# Minibinder against a Rhodothermales sporulation protein: design notes

The target is a sporulation protein from a Rhodothermales bacterium; the sequence used may be only one domain of it. The binder is a 67-residue helical minibinder. All structures here are models, and whether a mutation helps, hurts or leaves binding unchanged is likewise a computed judgement, not a laboratory result.

Target sequence: MGFLDKLKAAAAVITGSSADVTLSPGPLVRGVPMPIDVKAVIGPKDVMCAGVYLKVAGLEEVEVPATAIRAGQVGGPVHAQSNTFEMTRPVAEAQVLQAGRAYEWTVEITLPLEVPPLYEGPMARHRIRAMAGIDCTGNDPDSGWVDLRPA

Starting design: SKEEKLRKFREKLKEIIEEAKESGEEDEDPVLIAMVDLAIEVSREGEVPQSELIKLVMEAMREFRKQ

Predicted structure:
């Protein structure tokens, strides 16, 4: 491994992963297959991947400002979150991901119609997010949560 | 009991939905505020935490949105 490869590995470690994972989702329509592209750029060491996975989750949030509350609440606004659904899908099987290489996968997901629709209001919202990760020893490198957008 | 308090809370949430539908209210904001006010009042009685009651409010609001 050369000196430049060691610098790239250090950059990957600073980002908290042995790989840089990114997600490129298509537009979301519930009940319609949505393509999602997953890309991984591997750092300076091979990754012993037990699988590449995609998680999709809905998050409903409520935030009611204190000024709207008539029951005399002391303190700040009422804030709450609720997961509306969660699913996990395989993207790739177990394999060795070779140092310095880039990998791309495309998967299709279909969200069931019973998943609540996306909405955004002044005091409540429902967002649907996706994250791709690589199952490996230690911390899984992942894309972080990416908001899915309506078509 | 906690169970009885939750039963009564759910009944009151249903009443709020029915009153809003009967009055033709389509704006969800006043419905949400009414339910949150109720959750705060019920939580002060100490048997059910506010966070649990607010989750029930969120479920009730999904029902209201279905129309």
């Amino acid at each position: 491994m050369g000196f430049l490869d060691k610098l790239k590995a250090a950059a990957a470690v600073i980002t908290g992963s042995s790989a840089d994972v990114t997600l490129s989702p298509g537009p979301l329509v519930r009940g319609v297959p949505m393509p999602i592209d997953v890309k991984a750029v591997i750092g300076p060491k091979d990754v012993m991947c037990a699988g590449v996975y995609l998680k999709v989750a809905g998050l409903e949030e409520v935030e009611v400002p204190a000024t709207a509350i008539r029951a005399g609440q002391v303190g700040g606004p009422v804030h709450a979150q609720s997961n509306t659904f969660e699913m996990t899908r395989p993207v790739a099987e177990a394999q060795v991901l070779q140092a310095g290489r880039a990998y791309e996968w495309t998967v299709e997901i279909t969200l069931p119609l019973e998943v609540p629709p996306l909405y955004e209001g002044p005091m409540a919202r429902h967002r649907i997010r996706a994250m791709a990760g690589i199952d490996c020893t230690g911390n899984d490198p992942d894309s972080g949560w990416v908001d899915l957008r309506p078509a | 009991s906690k169970e009885e308090k939750l039963r009564k809370f759910r009944e009151k949430l249903k009443e709020i939905i029915e009153e809003a539908k009967e009055s033709g209210e389509e704006d969800e904001d006043p419905v949400l505020i009414a339910m949150v006010d109720l959750a705060i009042e019920v939580s002060r009685e100490g048997e059910v935490p506010q966070s649990e009651l607010i989750k029930l409010v969120m479920e009730a609001m999904r029902e209201f949105r279905k129309q």

The starting design lays two of its helices, the second and third, against the target. On helix 2, Leu32 and Ile33 sit in a greasy patch formed by the target's Val62, Val64, Ala68 and Met123, with Asp29 at its edge against Pro122 and Met123. Further along, Val36 meets Val78, and Ile40 rests on Ile69, Ala71 and Gln73. Two polar residues hold the loop beside this patch: the side chains of Asp37 and Arg44 hydrogen-bond to backbone at Arg70, Ala71 and Gly72 of the target. On helix 3, Ile54 touches Val78, Met58 lies across a strand surface from Glu60 to Ser82, and Arg62 and Arg65 both form salt bridges with the target's Glu60. Arg62 also hydrogen-bonds to Ser82, and Arg65 to Tyr119.

Each round below starts from the template, meaning the best design so far.

**Round 1.** Leucine in place of Arg44 and alanine in place of Arg65 are made together, and the pair ranks far lower than the template, which is kept. Arg44 had been hydrogen-bonding to the backbone of the target's Ala71 and Gly72, while Arg65 paired with Glu60 and reached Tyr119. The model no longer settles on a placement, so new contacts cannot be read. Neither replacement side chain can form hydrogen bonds or a salt bridge, which probably matters, but the two losses cannot be separated.

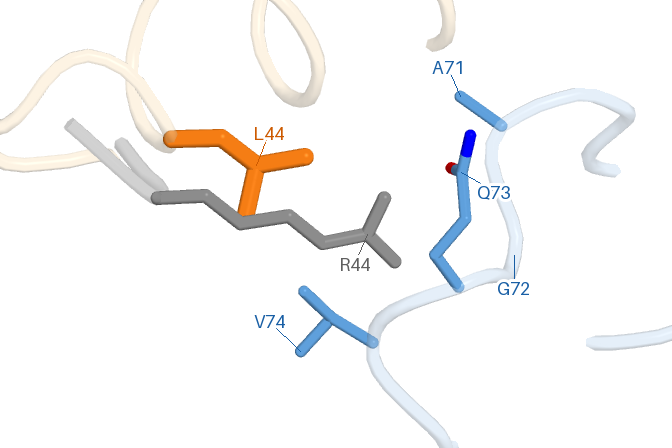
Leucine in place of Arg44, near the target's Ala71, Gly72, Gln73 and Val74; the old side chain is gray, the new one orange and the target's residues blue. Dashes in these pictures mark polar contacts in a single prediction; some don't hold up in repeat predictions, and the text doesn't count them.

**Round 2.** Alanine in place of Met58 is predicted to bind worse, so the template stays. Methionine had covered the target's Glu60, Glu61, Val62, Gln81 and Ser82; alanine keeps only Glu60. Elsewhere the binder shifts: Glu28 gains a hydrogen bond to Tyr119, Ile40 reaches Val78 and Ile54 reaches Val62, while Asp29 loses Pro122, Leu32 loses Val62 and Arg62 no longer lies against Glu60. The likely reason is size, since alanine is too short to cover the same surface.

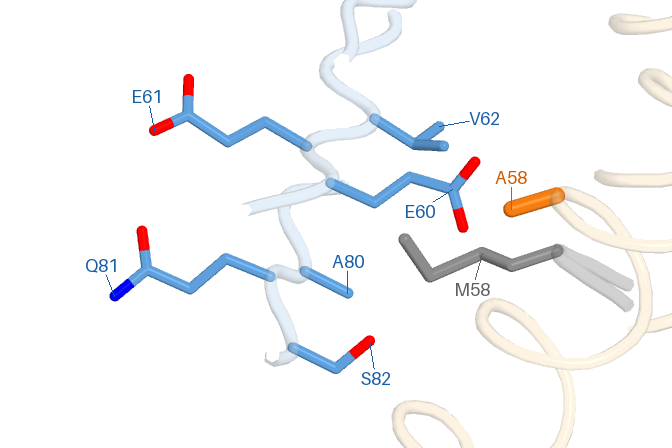
Alanine in place of Met58, with the target's Glu60, Glu61, Val62, Ala80, Gln81 and Ser82.

**Round 3.** With alanine in place of Asp37 and valine in place of Arg44, the modelled interaction becomes far weaker, and the template is unchanged. Both original side chains had gripped the target's loop, Asp37 through the backbone of Arg70 and Ala71, Arg44 through that of Ala71 and Gly72. The new pair gives no dependable pose. Two nonpolar side chains cannot replace those hydrogen bonds, a plausible cause that leaves open which loss weighs more.

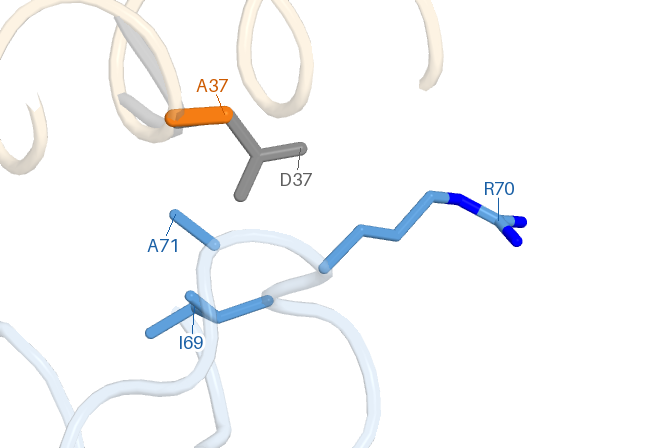
Alanine in place of Asp37, laid onto the earlier design's pose, with the target's Ile69, Arg70 and Ala71.

**Round 4.** Glutamate in place of Arg44, combined with aspartate in place of Met58, is computed to be highly unfavorable; the template carries on. Arg44 had been bonded to the loop backbone, and Met58 had spread over the strand residues from Glu60 to Ser82. No trustworthy placement remains to show what the new side chains do. Aspartate would bring negative charge close to the target's Glu60 and Glu61, so repulsion may contribute, though the change at 44 is not excluded.

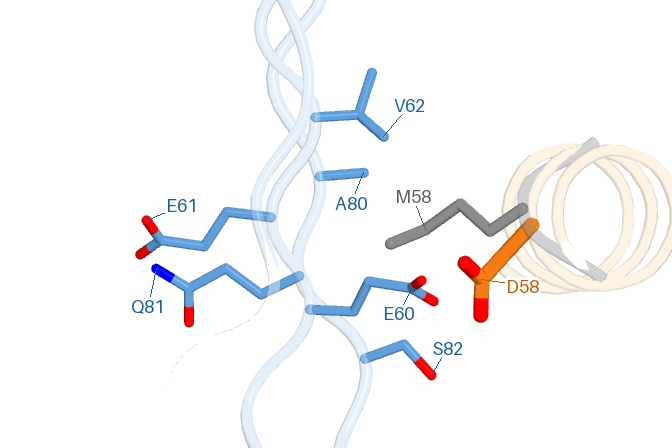
Aspartate in place of Met58, laid onto the earlier design's pose, with the target's Glu60, Glu61, Val62, Ala80, Gln81 and Ser82.

**Round 5.** Glutamine in place of Asp37 and tyrosine in place of Met58 together rank far below the template, which remains in use. Asp37 had hydrogen-bonded to the backbone of the target's Arg70 and Ala71, and Met58 had filled the strand surface. The modelled complex loses its defined arrangement. Glutamine is polar but uncharged, and tyrosine is bulkier and more rigid than methionine; either difference could be at fault, and this pair does not say which.

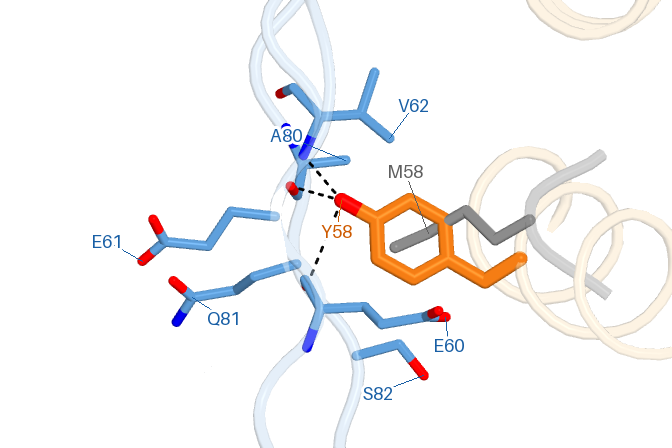
Tyrosine in place of Met58, beside the target's Glu60, Glu61, Val62, Ala80, Gln81 and Ser82.

**Round 6.** Leucine in place of Ile33 and lysine in place of Arg65 are predicted to bind far worse as a pair, and the template is retained. Ile33 had touched the target's Ala68 and Met123; Arg65 had joined Glu60 and Tyr119. The prediction offers no firm pose for the variant. Both substitutions look mild on paper, one greasy residue for another and one positive charge for another, so the size of the drop is informative even though its source is still unclear.

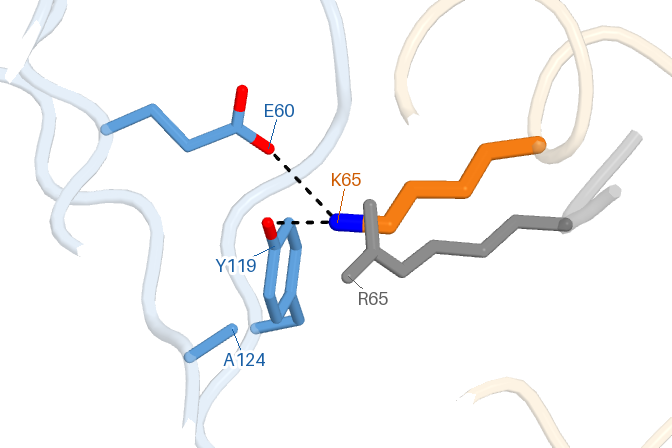
Lysine in place of Arg65, with the target's Glu60, Tyr119 and Ala124.

**Round 7.** Lysine in place of Asp37, made alone, ranks far lower, and the template holds. The aspartate had been hydrogen-bonded to the backbone of the target's Arg70 and Ala71 and in contact with both residues. With lysine, the model cannot place the binder reliably. The mutation swaps a negative charge for a positive one right beside the target's Arg70, so repulsion, together with the loss of the aspartate's bonds, is a reasonable explanation.

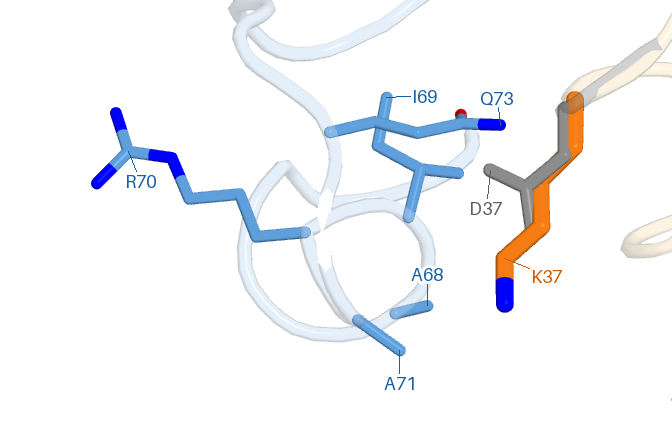
Lysine in place of Asp37, near the target's Ala68, Ile69, Arg70, Ala71 and Gln73.

**Round 8.** Lysine in place of Arg65, this time by itself, is computed to be highly unfavorable; the template does not change. The arginine's salt bridge to the target's Glu60 and its contact and hydrogen bond with Tyr119 have no confirmed successor, because the pose is again uncertain. Positive charge alone therefore seems insufficient here. Lysine has fewer hydrogen-bonding groups than arginine and may be unable to serve both partners. This single mutation is also enough to account for the drop in round 6.

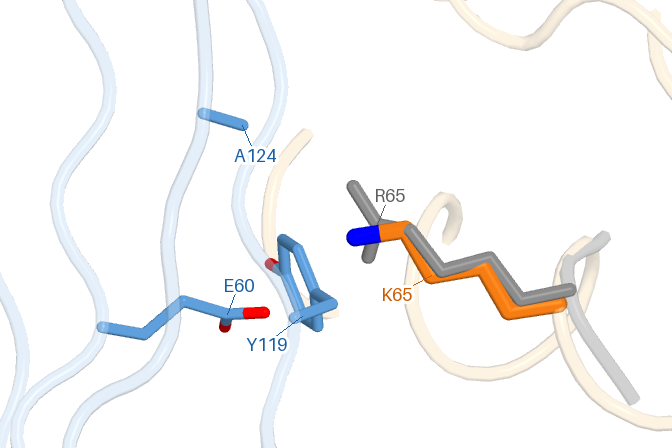
Lysine in place of Arg65 as a single mutation, with the target's Glu60, Tyr119 and Ala124.

**Round 9.** Glutamate in place of Ala34 and glutamine in place of Arg44 are predicted to bind better together, and this double mutant becomes the new template. Position 34 has no lasting contact with the target before or after. At 44, glutamine keeps the hydrogen bond to the backbone of the target's Ala71 but gives up the one to Gly72. One fewer bond does not explain a gain, and the credit cannot be divided between the two mutations. What the model does show is that a neutral polar side chain can hold the loop.

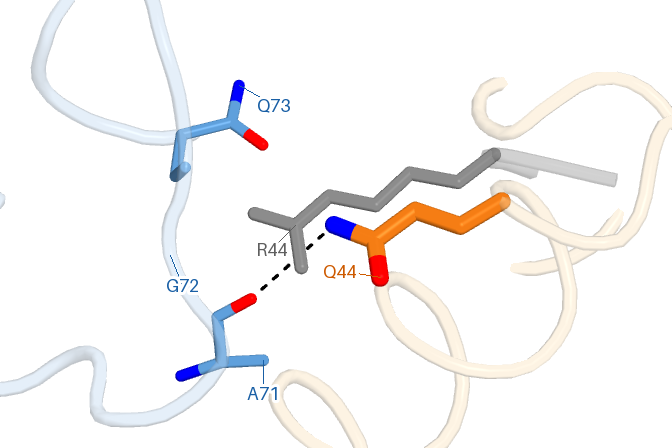
Glutamine in place of Arg44, with the target's Ala71, Gly72 and Gln73.

**Round 10.** Glutamine in place of Lys55 and glutamine in place of Arg62 make the modelled interaction far weaker, so the round 9 design remains the template. Lys55 had only grazed the target's Gln81, whereas Arg62 had lain against Glu60 and formed a salt bridge with it. The variant has no well-defined pose. Neutral glutamine cannot form that salt bridge, which makes position 62 the more suspect of the two, without proving it.

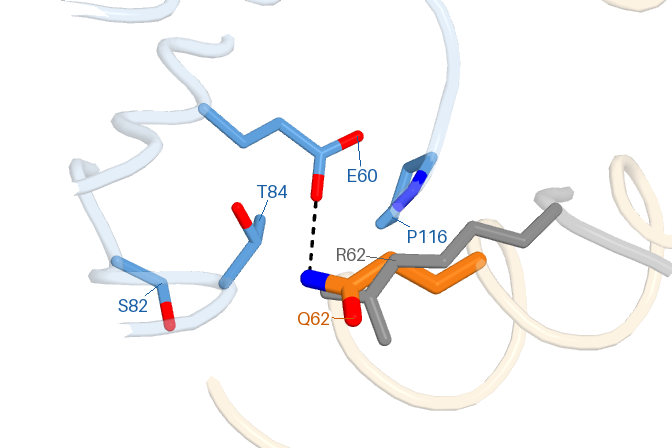
Glutamine in place of Arg62, with the target's Glu60, Ser82, Thr84 and Pro116.

**Round 11.** Tyrosine in place of Ile33 and histidine in place of Ile40 rank far lower as a pair, and the template is kept. Ile33 had nestled against the target's Ala68 and Met123, and Ile40 against Ile69, Ala71 and Gln73. Neither new contact set can be trusted. Both replacements put a polar aromatic ring where a compact greasy side chain had been, which may suit these surfaces poorly; the pair cannot show which position suffers more.

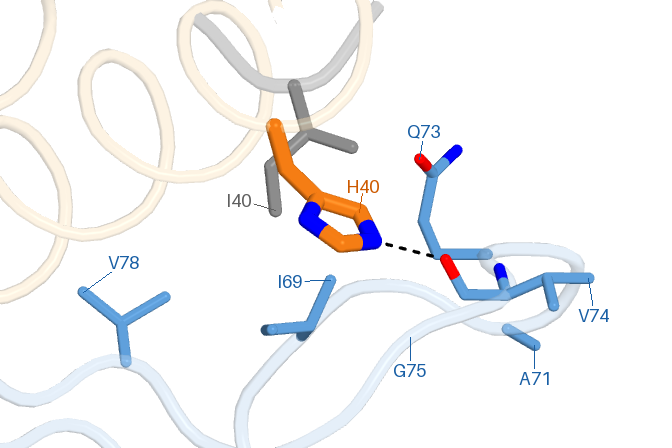
Histidine in place of Ile40, with the target's Ile69, Ala71, Gln73, Val74, Gly75 and Val78.

**Round 12.** Phenylalanine in place of Ile33, together with asparagine in place of Gln44, is predicted to bind far worse, leaving the template as it was. Ile33 had contacted the target's Ala68 and Met123, and Gln44 the backbone of Ala71. The model finds no settled position. Phenylalanine is greasy but larger than isoleucine, and asparagine is polar but shorter than glutamine, so a misfit in size is possible at either site.

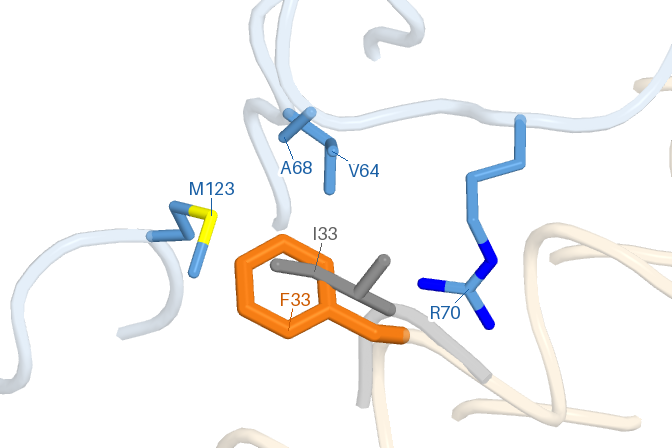
Phenylalanine in place of Ile33, with the target's Val64, Ala68, Arg70 and Met123.

**Round 13.** Isoleucine in place of Gln44 and threonine in place of Met58 are together computed to be highly unfavorable, and the template survives. Gln44 had been hydrogen-bonded to the backbone of the target's Ala71; Met58 had covered Glu60, Val62, Gln81 and Ser82. The new complex is too uncertain to read. Isoleucine's side chain cannot hydrogen-bond, and threonine is much shorter than methionine, so both changes plausibly cost something.

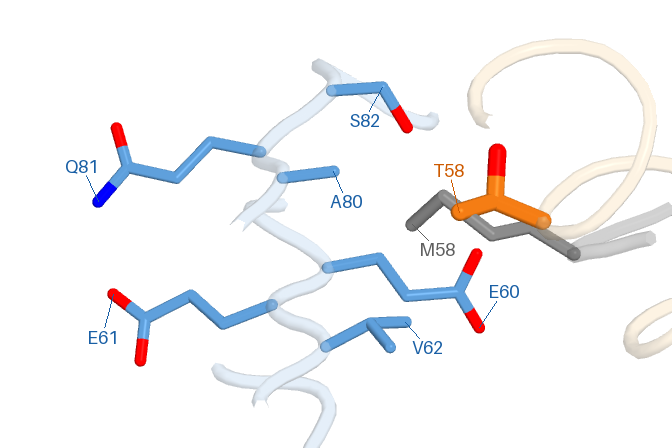
Threonine in place of Met58, with the target's Glu60, Glu61, Val62, Ala80, Gln81 and Ser82.

**Round 14.** Threonine in place of Leu32, the only mutation made, ranks far below the template, which stays. Leucine had sat among the target's Val62, Val64 and Met123, all nonpolar. With threonine the predicted pose falls apart. A smaller, partly polar side chain would be expected to fill this greasy patch less well.

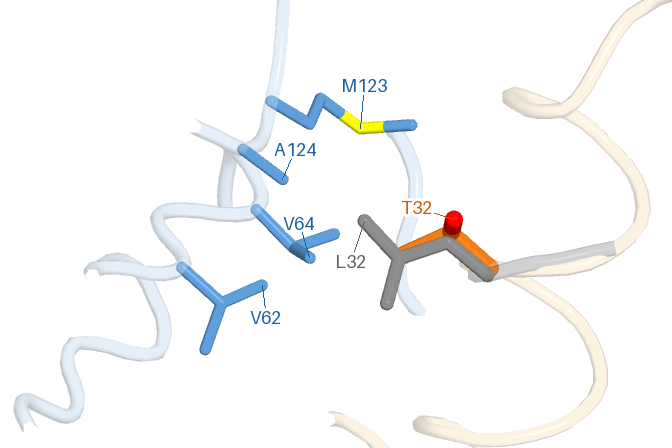
Threonine in place of Leu32, with the target's Val62, Val64, Met123 and Ala124.

**Round 15.** Tyrosine in place of Asp29 and phenylalanine in place of Arg65 leave the modelled interaction far weaker, and the template is not replaced. Asp29 had rested on the target's Pro122 and Met123, while Arg65 held Glu60 and Tyr119. No reliable arrangement emerges. Phenylalanine cannot form the salt bridge to Glu60, a likely part of the loss; the effect of tyrosine at 29 remains unknown.

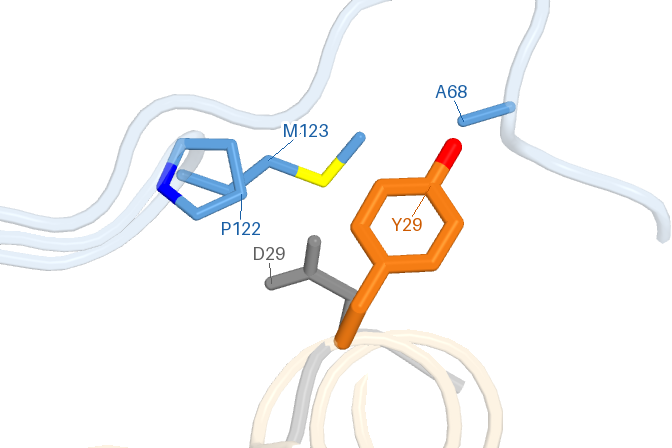
Tyrosine in place of Asp29, with the target's Ala68, Pro122 and Met123.

**Round 16.** Arginine in place of Leu32 and methionine in place of Gln50 are predicted to bind worse, and the template stands. Here the pose can be read: Arg32 keeps contact with the target's Val64 but loses Val62 and Met123, and Met50 merely grazes Val78 where Gln50 had also brushed Gln73. A charged side chain is a poor match for a nonpolar patch, which fits the lost contacts, although Met50 may share the blame.

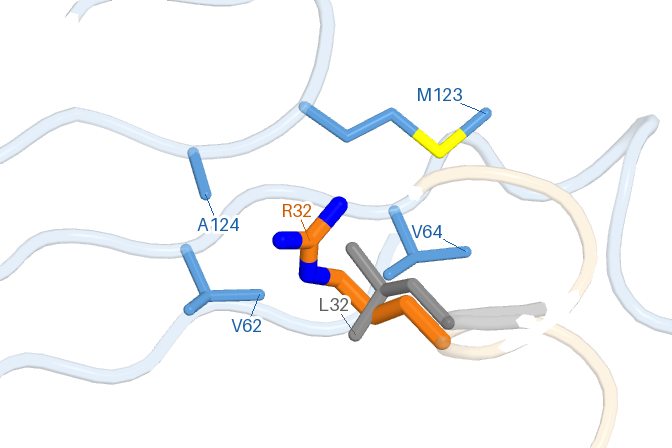
Arginine in place of Leu32, with the target's Val62, Val64, Met123 and Ala124.

**Round 17.** Valine in place of Ile33 and valine in place of Ile40 are predicted to bind better as a pair, and the result is the new template. Val33 retains the target's Ala68 and Met123; Val40 retains Ile69 and Ala71 but drops Gln73. Unmutated neighbours gain: Val36 now also meets Val64 and Ile69, and Gln44 adds a hydrogen bond to the backbone of Gly72. The smaller side chains may let helix 2 sit more snugly, but the two mutations cannot be credited separately.

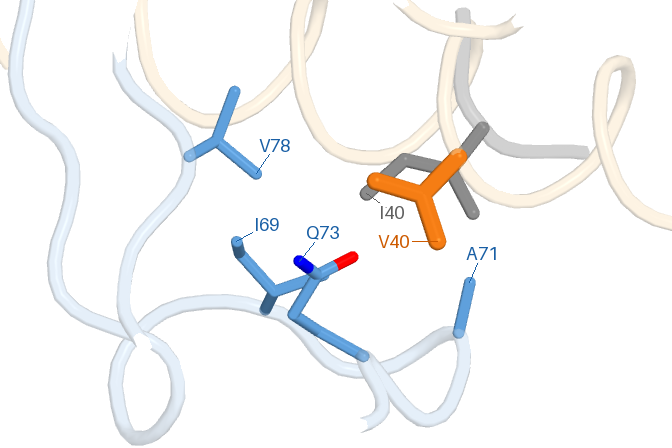
Valine in place of Ile40, with the target's Ile69, Ala71, Gln73 and Val78.

**Round 18.** Glutamine in place of Lys55 ranks higher than the template and replaces it. Lysine's side chain had been hydrogen-bonded to the backbone of the target's Gln81, and glutamine makes the same bond. The listed contacts therefore show that the swap is tolerated, but not why it gains. The same mutation was half of the failed pair in round 10, which strengthens the suspicion against glutamine at 62, with the caution that the template has changed since.

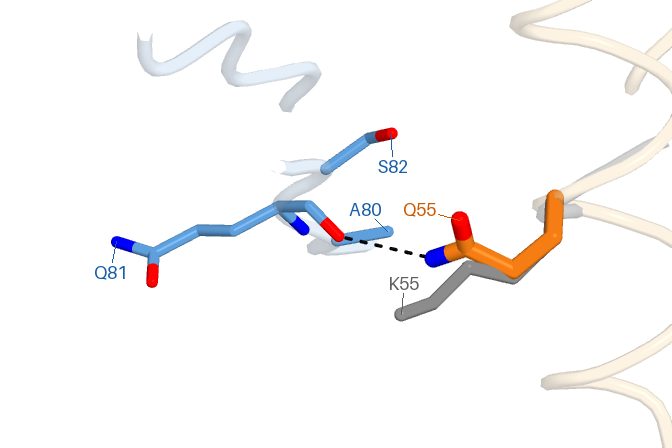
Glutamine in place of Lys55, with the target's Ala80, Gln81 and Ser82.

The round 18 design is the overall best, and it is predicted to bind far better than the starting design. It carries Glu34, Gln44, Val33, Val40 and Gln55.

Final design: SKEEKLRKFREKLKEIIEEAKESGEEDEDPVLVEMVDLAVEVSQEGEVPQSELIQLVMEAMREFRKQ

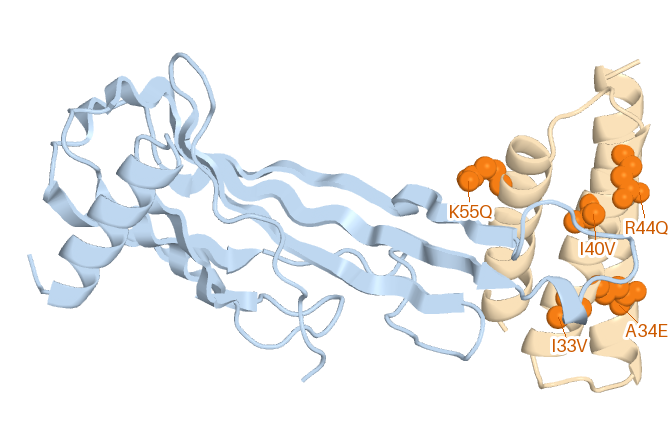
The whole final complex, with the target pale blue, the binder pale orange and the side chains that differ from the start shown as orange spheres.

## What this target wants from a binder

The predictions favor a greasy strip on helix 2, flanked by polar anchors. Leucine at 32 suits the target's Val62, Val64 and Met123: threonine alone fails badly, and arginine does worse in a pair. At 33 and 40, valines are favored together. Tyrosine, phenylalanine and histidine appear only in failed pairs, so avoiding rings there is sensible but unproven. Leucine at 33 was tried only alongside a harmful lysine at 65 and remains unjudged.

The loop from Arg70 to Gly72 wants side chains that hydrogen-bond to its backbone. Aspartate at 37 is best kept, since lysine alone is strongly disfavored. At 44, glutamine works; leucine, valine, isoleucine, glutamate and asparagine all sit in failed pairs, so each carries some doubt.

On helix 3, arginine at 65 is the clearest requirement, because even lysine fails alone beside Glu60 and Tyr119. Arginine at 62 also looks worth keeping for its salt bridge to Glu60, though its replacement was never tested alone. Position 58 favors a long, flexible, nonpolar side chain: alanine alone is worse, and aspartate, tyrosine and threonine fail only in company. Glutamine at 55 is favored, with its hydrogen bond to the backbone of Gln81 intact.

Above all, the predictions advise against trading away the charged partners of Glu60, the aspartate beside Arg70, or the greasy fit of Leu32.